Mutating a minibinder against a Lachnoclostridium Rho guanine nucleotide exchange factor

The starting design was a 67-residue minibinder with one strand and two helices. Its strand paired with an edge strand of the target, a Lachnoclostridium protein annotated as a Rho guanine nucleotide exchange factor (possibly just one domain), while its second helix lay against a hydrophobic sheet surface. All structures and effects on binding described here came from prediction, not from experiment.

Target sequence: MTKDVLISVTGVHTLDGDSGDVELITTGNYYEKNGVRYLLYDESMEGLDQPVKNVVKIRPDTMEIIKRGGVNVHMTFRRGVTVMASYVTPFGEMLVGITTERIRLEETDGMLCVRVEYILEINGQQVSRCHITLEARSRGNEEADA

Starting binder: RERIFRIRLRFSGRTFGNFREFFRFAREVRREVREARRARDGSGLREALREFRKVLAALFLYFLFFQ

Computed backbone of the complex, before any changes:
């Protein structure tokens, strides 16, 4: 894996036979420290003086998403565990429950793929079954910026 | 130096090219909930709430990685 990566996230959800998806593509940085894999990317948001900094921490049984800078979020997907969190939307704050059924980590030369399967609950009601695929692909190398 | 940002939201057979389009749709769904409540339409309210919860699930995925 190179330090510079292309990060792609696809989320698929289903409820009552309906489905939808979200796709996000951004650039970022990758590194490993003490057996933990890190993905870093920044978001520029209107109305904020500084970018929102995102850290994704990946372990064999856990994926954590940490947002800092005007927005503060720490979301944890841990295999076999239900995590409760407050989720702020433009429509108000909602209590969400995330039950992580499976986390799979795959590596190939130049590519890291994490698949997370979870059940989403909002205010105590099961809403959807979701699959997230997060992929980081090596892009260019540091010589390209010299 | 621009980051490559691509956001595609598909929901119930509809495609939204950006967050503002999806947010506008989400507001319409919320309005339907409010109208069904005001009209005391029980089956209409259940249907509108089901739709709104799907919208919230899509928003959760979006904000998890982009907000």
């Amino acid at each position: 894996m190179t330090k510079d990566v292309l990060i792609s996230v696809t989320g698929v959800h289903t409820l009552d036979g309906d489905s939808g998806d979200v796709e996000l593509i951004t650039t970022g940085n990758y590194y490993e420290k003490n057996g933990v894999r890190y993905l870093l990317y920044d978001e520029s948001m209107e109305g904020l003086d500084q970018p929102v900094k995102n850290v994704v921490k990946i372990r064999p049984d856990t994926m954590e998403i940490i947002k800092r800078g005007g927005v503060n979020v720490h979301m944890t997907f841990r295999r076999g565990v239900t995590v409760m969190a407050s989720y702020v939307t433009p429509f108000g704050e909602m209590l969400v429950g995330i039950t992580t059924e499976r986390i799979r980590l795959e590596e190939t030369d130049g590519m890291l793929c994490v698949r997370v399967e979870y059940i989403l609950e909002i205010n105590g009601q099961q809403v959807s079954r979701c699959h997230i695929t997060l992929e980081a692909r090596s892009r260019g190398n540091e010589e390209a910026d010299a | 130096r621009e980051r490559i940002f691509r956001i595609r939201l598909r929901f119930s057979g509809r495609t939204f090219g950006n967050f503002r389009e999806f947010f506008r749709f989400a507001r319409e769904v919320r309005r339907e909930v409010r109208e069904a409540r005001r009209a005391r339409d029980g089956s209409g309210l259940r249907e509108a709430l089901r739709e709104f919860r799907k919208v919230l699930a899509a928003l959760f995925l979006y904000f998890l990685f982009f907000q």

Binder Arg6, Arg8, Arg10 and Ser12 made backbone hydrogen bonds along target Ser19 to Ile25. From the second helix, binder Leu56, Phe60, Leu61, Leu64 and Phe65 reached into the sheet, and both helices closed around target Phe91. Each design was compared with its parent, the best design up to that point. All mutations were in the binder.

Design 1 combined p.Lys54Trp and p.Gln67Arg. Lys54, in the second helix, had touched target Leu15 and formed a salt bridge with Asp18; the terminal Gln67 had contacted target Glu43 and Met45. Predicted binding was unchanged, and the parent stayed. Trp54 spread over target His13, Thr14, Asp18 and Ser19, and Arg67 kept the old contacts. The added packing may have been offset by the loss of the salt bridge and some strand pairing.

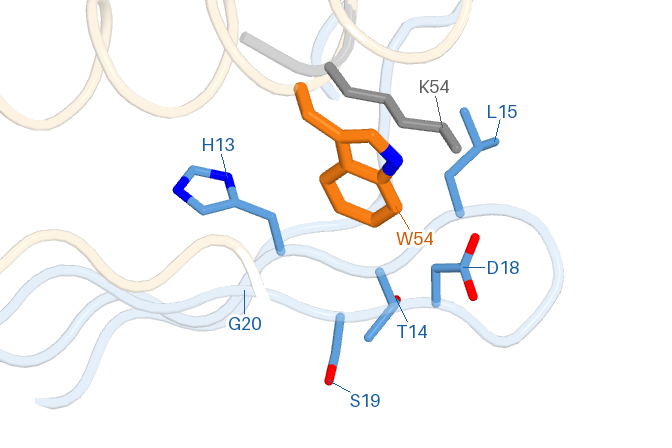
Position 54 in p.Lys54Trp beside target His13, Leu15 and Asp18, with the old side chain gray, the new one orange and target residues blue. Each close-up shows one of several predicted models, with close polar atoms joined by dashes; some don't hold up in repeat predictions, and the text doesn't count them.

Design 2, p.Gln67Gly, removed the side chain that lay against target Met45. This was predicted to be tolerated, without displacing the parent. Glycine still hydrogen-bonded to target Glu43 through its backbone, suggesting that the side chain contributed little.

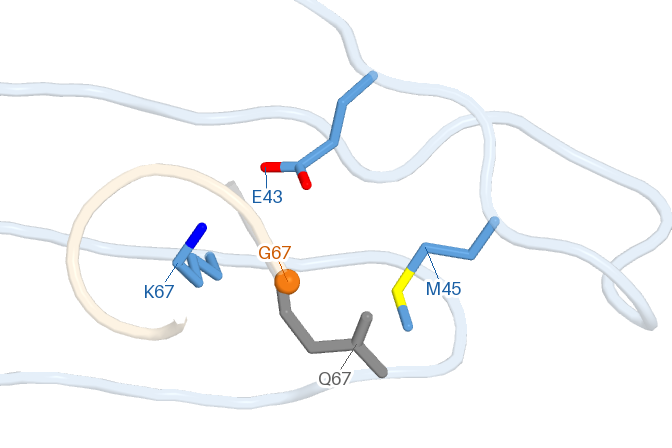
The p.Gln67Gly site with target Glu43, Met45 and Lys67.

In design 3, p.Arg3Leu replaced an N-terminal loop residue that touched target Asp42 and hydrogen-bonded to its backbone. The model found it about as likely to bind as the parent, which was kept. Leu3 made a backbone hydrogen bond to target Thr26 instead, apparently an even trade.

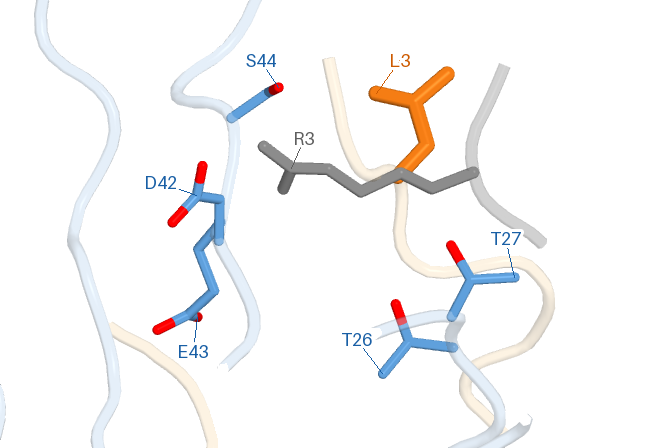
Close-up of p.Arg3Leu near target Thr26, Thr27 and Asp42.

Design 4 carried p.Leu64Tyr, at a second-helix position nestled against target Ile65, Met75 and Phe77. Predicted binding stayed level, so leucine remained. The tyrosine pointed elsewhere, meeting target Val73 and Tyr87 and hydrogen-bonding to the Val88 backbone, which perhaps compensated for leaving the leucine's pocket.

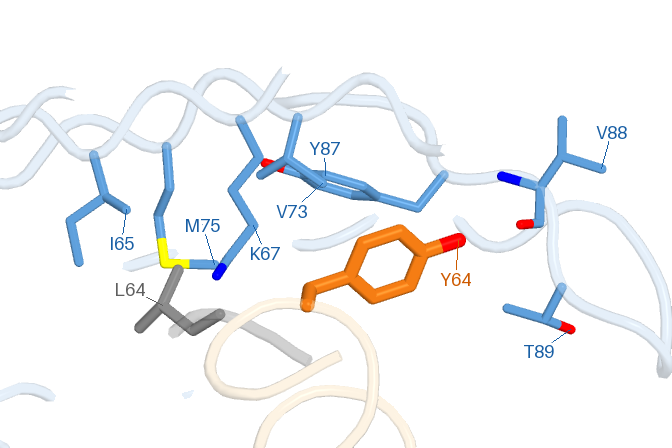
The p.Leu64Tyr site among target Ile65, Val73, Met75, Tyr87 and Val88.

Design 5 paired p.Arg6Val with p.Lys54Phe. Arg6 had backbone-paired with and rested on target Ile25, and Lys54 had bridged to target Asp18. The pair was predicted to be tolerated but brought no gain, and was not kept. Val6 only grazed target Glu23, while Phe54 covered the same patch as the earlier tryptophan. Binder Arg50 switched from target Asp16 to Asp18, possibly standing in for the lysine.

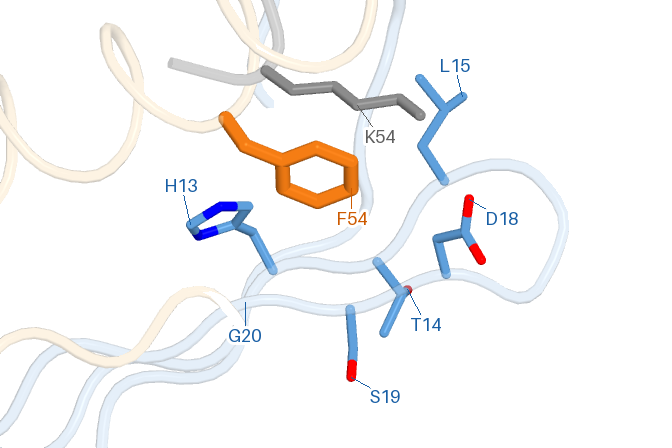
Close-up of p.Lys54Phe with target His13, Thr14, Asp18 and Ser19.

Design 6 introduced p.Arg53Met in the second helix, where arginine leaned on target Val127. It was neither a better nor a poorer predicted binder, and the parent stood. Methionine reached target Ile122 as well, but binder Leu61 lost target Val22. Either long side chain seemed able to cover this nonpolar spot.

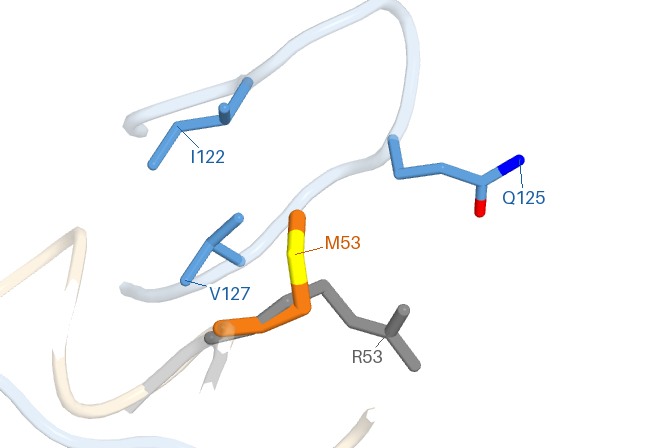
The p.Arg53Met site beside target Ile122, Gln125 and Val127.

In design 7, p.Arg20Gly removed a first-helix arginine that formed a salt bridge with target Glu46. Predicted binding was unchanged, and arginine was retained. Gly20 had no steady target contact. The bridge was probably dispensable, although new polar contacts from binder Leu-free stretches of the strand and from Arg53 may have masked its loss.

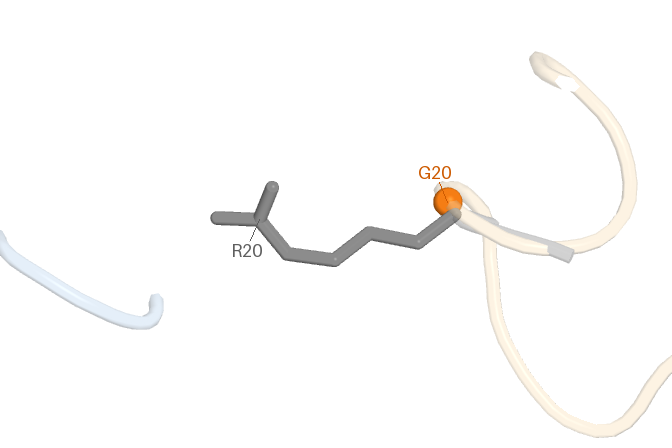
The p.Arg20Gly site, with the old binder laid onto the new pose and no target residue close enough to draw.

Design 8 brought together p.Glu2Asn and p.Phe5Leu. Glu2, in the N-terminal loop, had no steady partner, while Phe5, on the strand, lay against target Leu24 and Thr26. This was a better predicted binder and became the parent. Asn2 touched target Thr27 and Gly28 and hydrogen-bonded to Asn29. Leu5 backbone-paired with target Ile25, and binder Arg3 with target Thr27. Extended strand pairing plausibly explained the gain, but neither mutation could be credited alone.

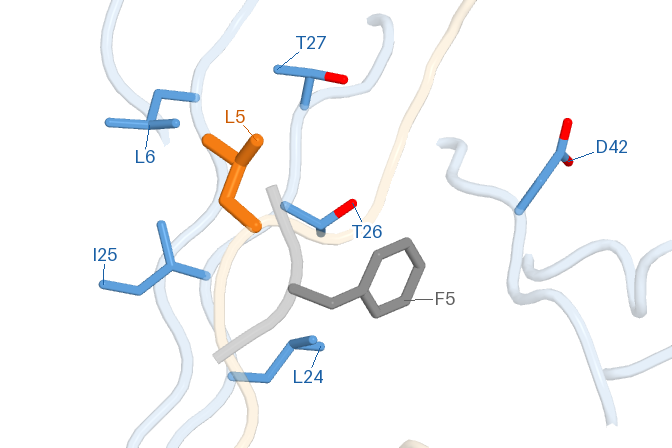
Close-up of p.Phe5Leu along target Leu24, Ile25, Thr26 and Thr27.

Design 9 made p.Arg3Asn, where arginine now held target Thr26 and Thr27 through its backbone. The model saw no real change in binding, so the parent stayed. Asn3 kept those bonds, added hydrogen bonds to target Thr27 and the Asp42 backbone, and touched Tyr41. Binder Asn2, however, left target Thr27 to Asn29 for Glu43 and Ser44, which may have cancelled the benefit.

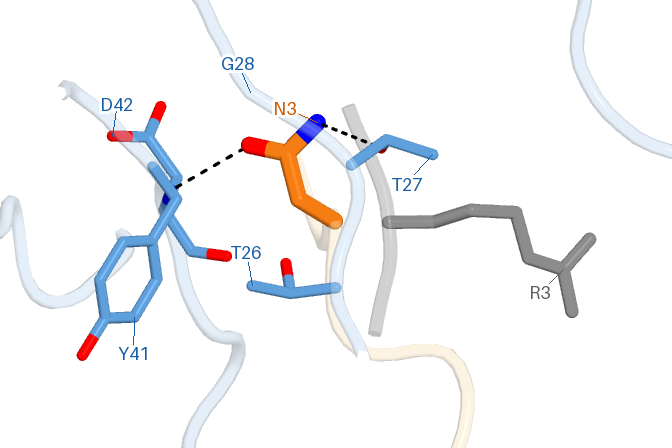
The p.Arg3Asn site with target Thr26, Thr27, Tyr41 and Asp42.

Design 10, p.Arg27Lys, altered a first-helix residue resting on target Phe91. The swap was predicted to be tolerated and was not carried forward. Lysine made the same contact, presumably because its aliphatic stem served equally well against the ring.

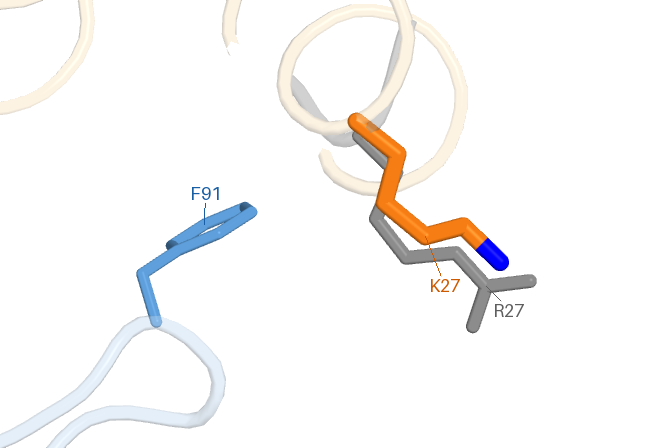
Close-up of p.Arg27Lys against target Phe91.

In design 11, p.Ala58Gln lengthened a second-helix residue that only brushed target His13. It was expected to be a much stronger binder and took over as parent. Gln58 hydrogen-bonded to target His13 and to the backbone of Asp21. The amide likely satisfied polar groups beyond alanine's reach, tying the helix to the same target strand that the binder's strand paired with.

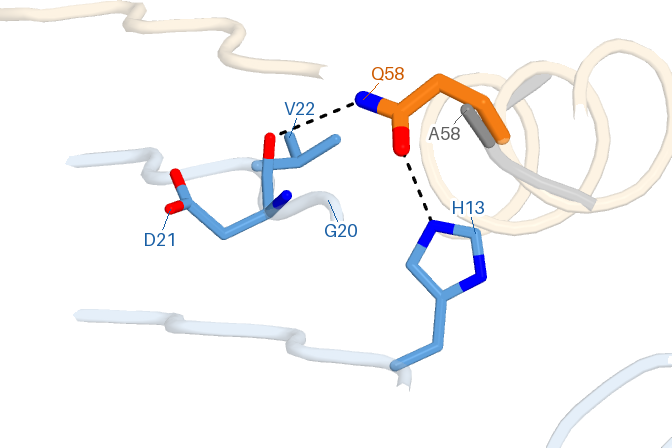
The p.Ala58Gln site with target His13, Gly20, Asp21 and Val22.

Design 12 combined p.Tyr62Pro and p.Phe66Tyr. Tyr62, in the second helix, had rested on target Val22, and Phe66, in the tail, on target Glu43 and Met45. Predicted binding was reduced, and both were dropped. Pro62 still touched target Val22, but Tyr66 merely skimmed target Lys67. Proline lacks the backbone NH that a helix needs and was a natural suspect, though the two effects could not be separated.

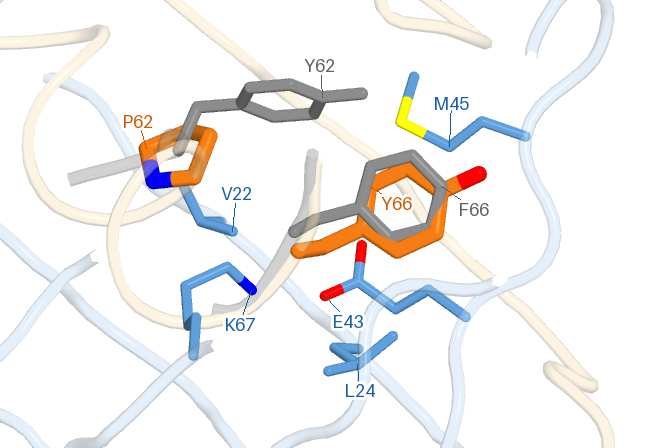
The p.Tyr62Pro and p.Phe66Tyr sites near target Val22, Glu43, Met45 and Lys67.

Design 13 carried p.Ala57Tyr, at a second-helix position in light contact with target His13, Leu15, Leu120, Ile122, Val127 and Ser128. It was a poorer predicted binder than the parent and was discarded. Tyrosine pressed against most of these and hydrogen-bonded to the target backbone at Ile122 and Gln126. Yet binder Phe60 and Phe63 lost target Tyr87, and binder Tyr62 lost target Val22, as though the bulky ring had unseated the helix.

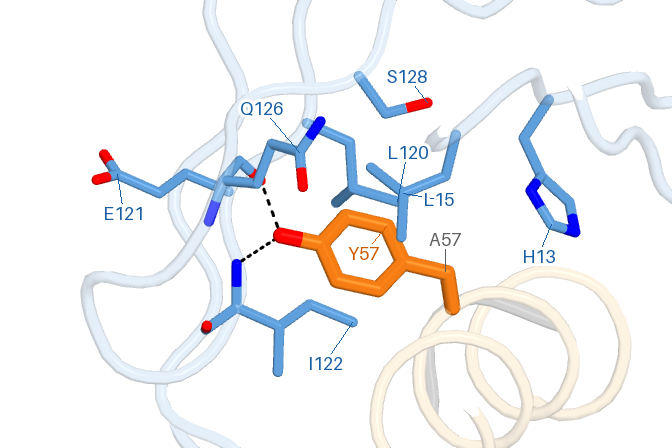
Close-up of p.Ala57Tyr among target His13, Leu15, Leu120, Ile122 and Ser128.

In design 14, p.Arg10Lys changed a strand residue that met target Asp21 through backbone pairing, packing and a salt bridge. Predicted binding held steady, leaving the parent in place. Lysine kept the pairing and packing without the salt bridge, which therefore seemed inessential.

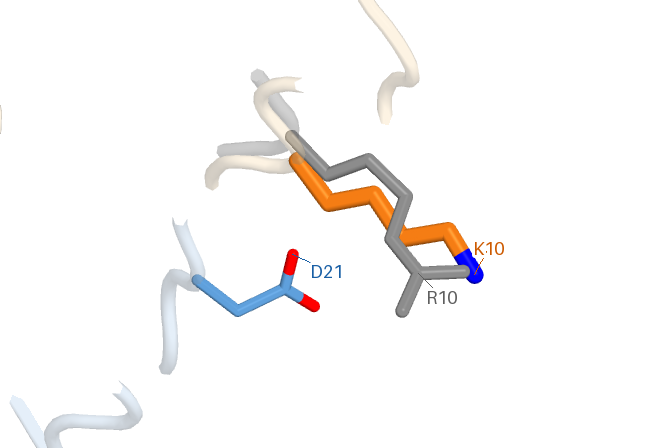
The p.Arg10Lys site opposite target Asp21.

Design 15 put p.Leu64Tyr into the current parent, where leucine still sat against target Ile65, Met75 and Phe77. This time it was predicted to be severely damaging and was rejected. Tyrosine stayed in the pocket, reaching target Tyr118 and Ile132, while binder Phe60 lost target Tyr118 and binder Phe65 lost its hydrogen bond to target Tyr41. The ring probably crowded its neighbours here, whereas in design 4 it had found a way out.

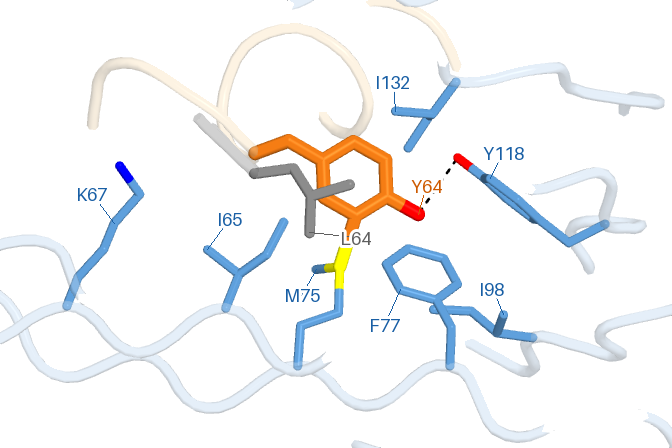
Close-up of p.Leu64Tyr with target Met75, Phe77, Tyr118 and Ile132.

Design 16, p.Phe66Ser, replaced the tail's aromatic ring lying on target Glu43 and Met45. By the model it was more likely to bind, and it became the parent. Ser66 hydrogen-bonded to target Glu43, and binder Ile4 settled against that glutamate too. A small hydroxyl side chain probably suited the carboxylate better than a large ring did.

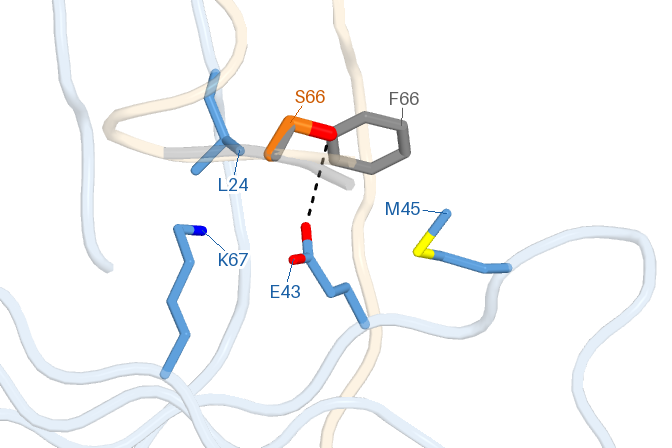
The p.Phe66Ser site near target Leu24, Glu43, Met45 and Lys67.

Design 17 revisited p.Arg3Asn, with arginine still bonded through its backbone to target Thr26 and Thr27. In this background it was predicted to be advantageous and was adopted. Asn3 again linked target Thr27, Tyr41 and Asp42, while binder Arg1 and Asn2 hydrogen-bonded to target Ser44. These contacts closely resembled those of design 9 and did not explain the different outcome, though the parent had since acquired Gln58 and Ser66.

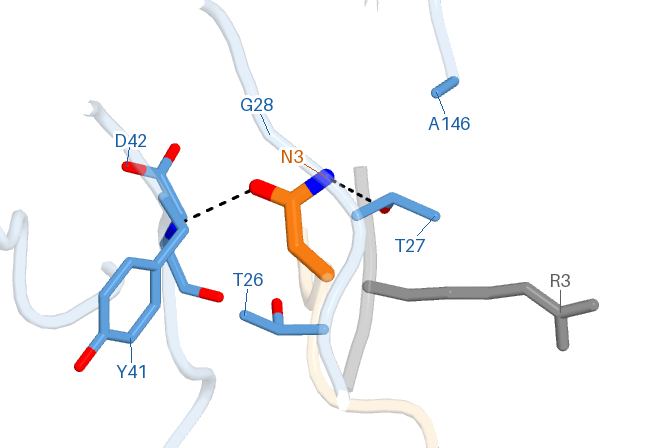
Close-up of p.Arg3Asn among target Thr26, Thr27, Tyr41 and Asp42.

In design 18, p.Arg10Tyr replaced the strand arginine that lay against target Asp21 and formed a salt bridge with it. Predicted binding was sharply reduced, so arginine stayed. Tyr10 retained only the backbone pairing, and binder Arg1 and Asn2 let go of target Ser44. Since lysine had managed without the salt bridge, the likelier cause was losing a flexible, positive side chain that could lie along this acidic edge.

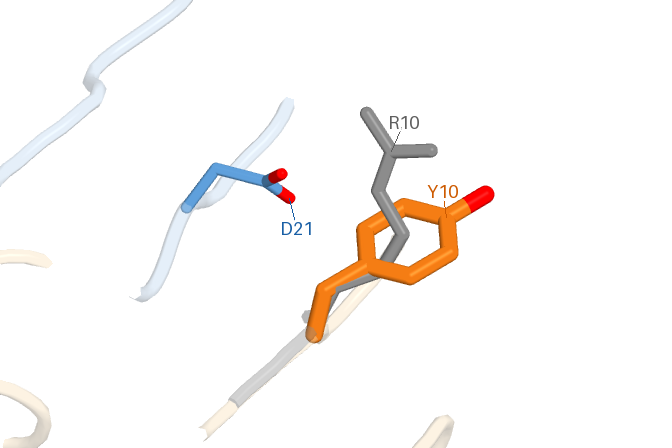
The p.Arg10Tyr site facing target Asp21.

Design 19 made p.Gln67Asn, shortening a residue that touched target Met45, Val52 and Val71 and bonded to Glu43 through its backbone. It was expected to bind about as well as the parent, which was retained. Asparagine added a side-chain hydrogen bond to target Glu43 but no longer reached Val71, again suggesting a permissive position.

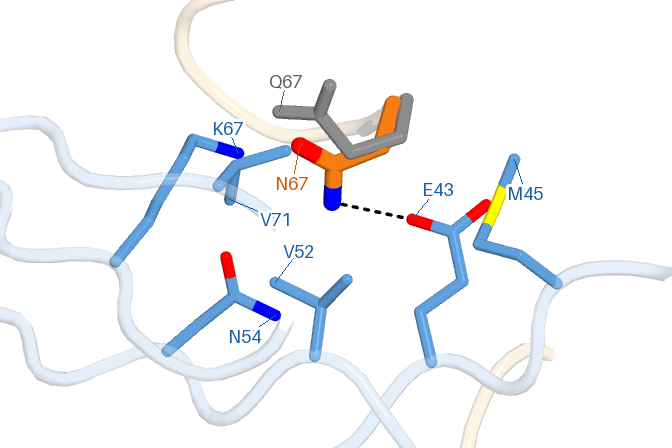
Close-up of p.Gln67Asn with target Glu43, Met45, Val52 and Val71.

The best overall was design 17, carrying p.Glu2Asn, p.Arg3Asn, p.Phe5Leu, p.Ala58Gln and p.Phe66Ser. It was a far better predicted binder than the start, with a confidently modelled interface.

Final binder: RNNILRIRLRFSGRTFGNFREFFRFAREVRREVREARRARDGSGLREALREFRKVLAQLFLYFLFSQ

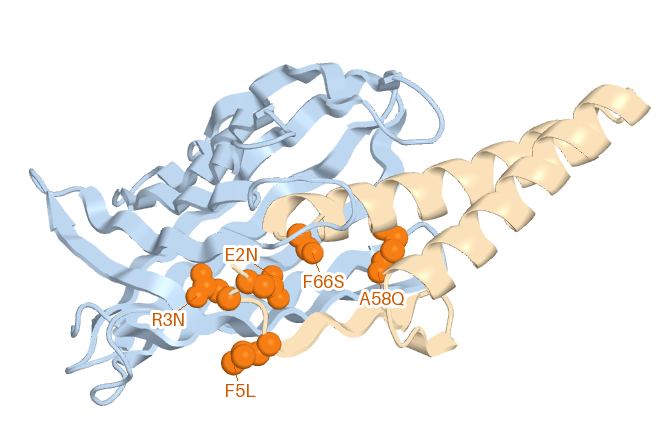
The whole final complex, with the target pale blue, the binder pale orange and side chains that differ from the start as orange spheres.

The predictions favored a binder that paired with the target's edge from Ser19 to Thr27 and filled the sheet surface with hydrophobic side chains. Binder Leu56, Phe60, Leu61, Leu64 and Phe65 formed that core, with Phe23, Phe52 and Leu59 around target Phe91, although of these only Leu64 was mutated. The gains came from around the core: glutamine at binder position 58 for target His13 and Asp21, serine at 66 for target Glu43, Asn2 together with Leu5, and, once those were present, asparagine at 3 for target Thr27 and Asp42.

The model also preferred a small residue at binder position 57, leucine at 64, and arginine or lysine at 10. Tyrosine was best avoided at all three, even where it added contacts, as was the combination of Pro62 and Tyr66. Binder positions 6, 20, 27, 53, 54 and 67 accepted the changes tried without predicted gain. Because the same mutation could fare differently in different parents, these preferences were best read in the context of the surrounding interface.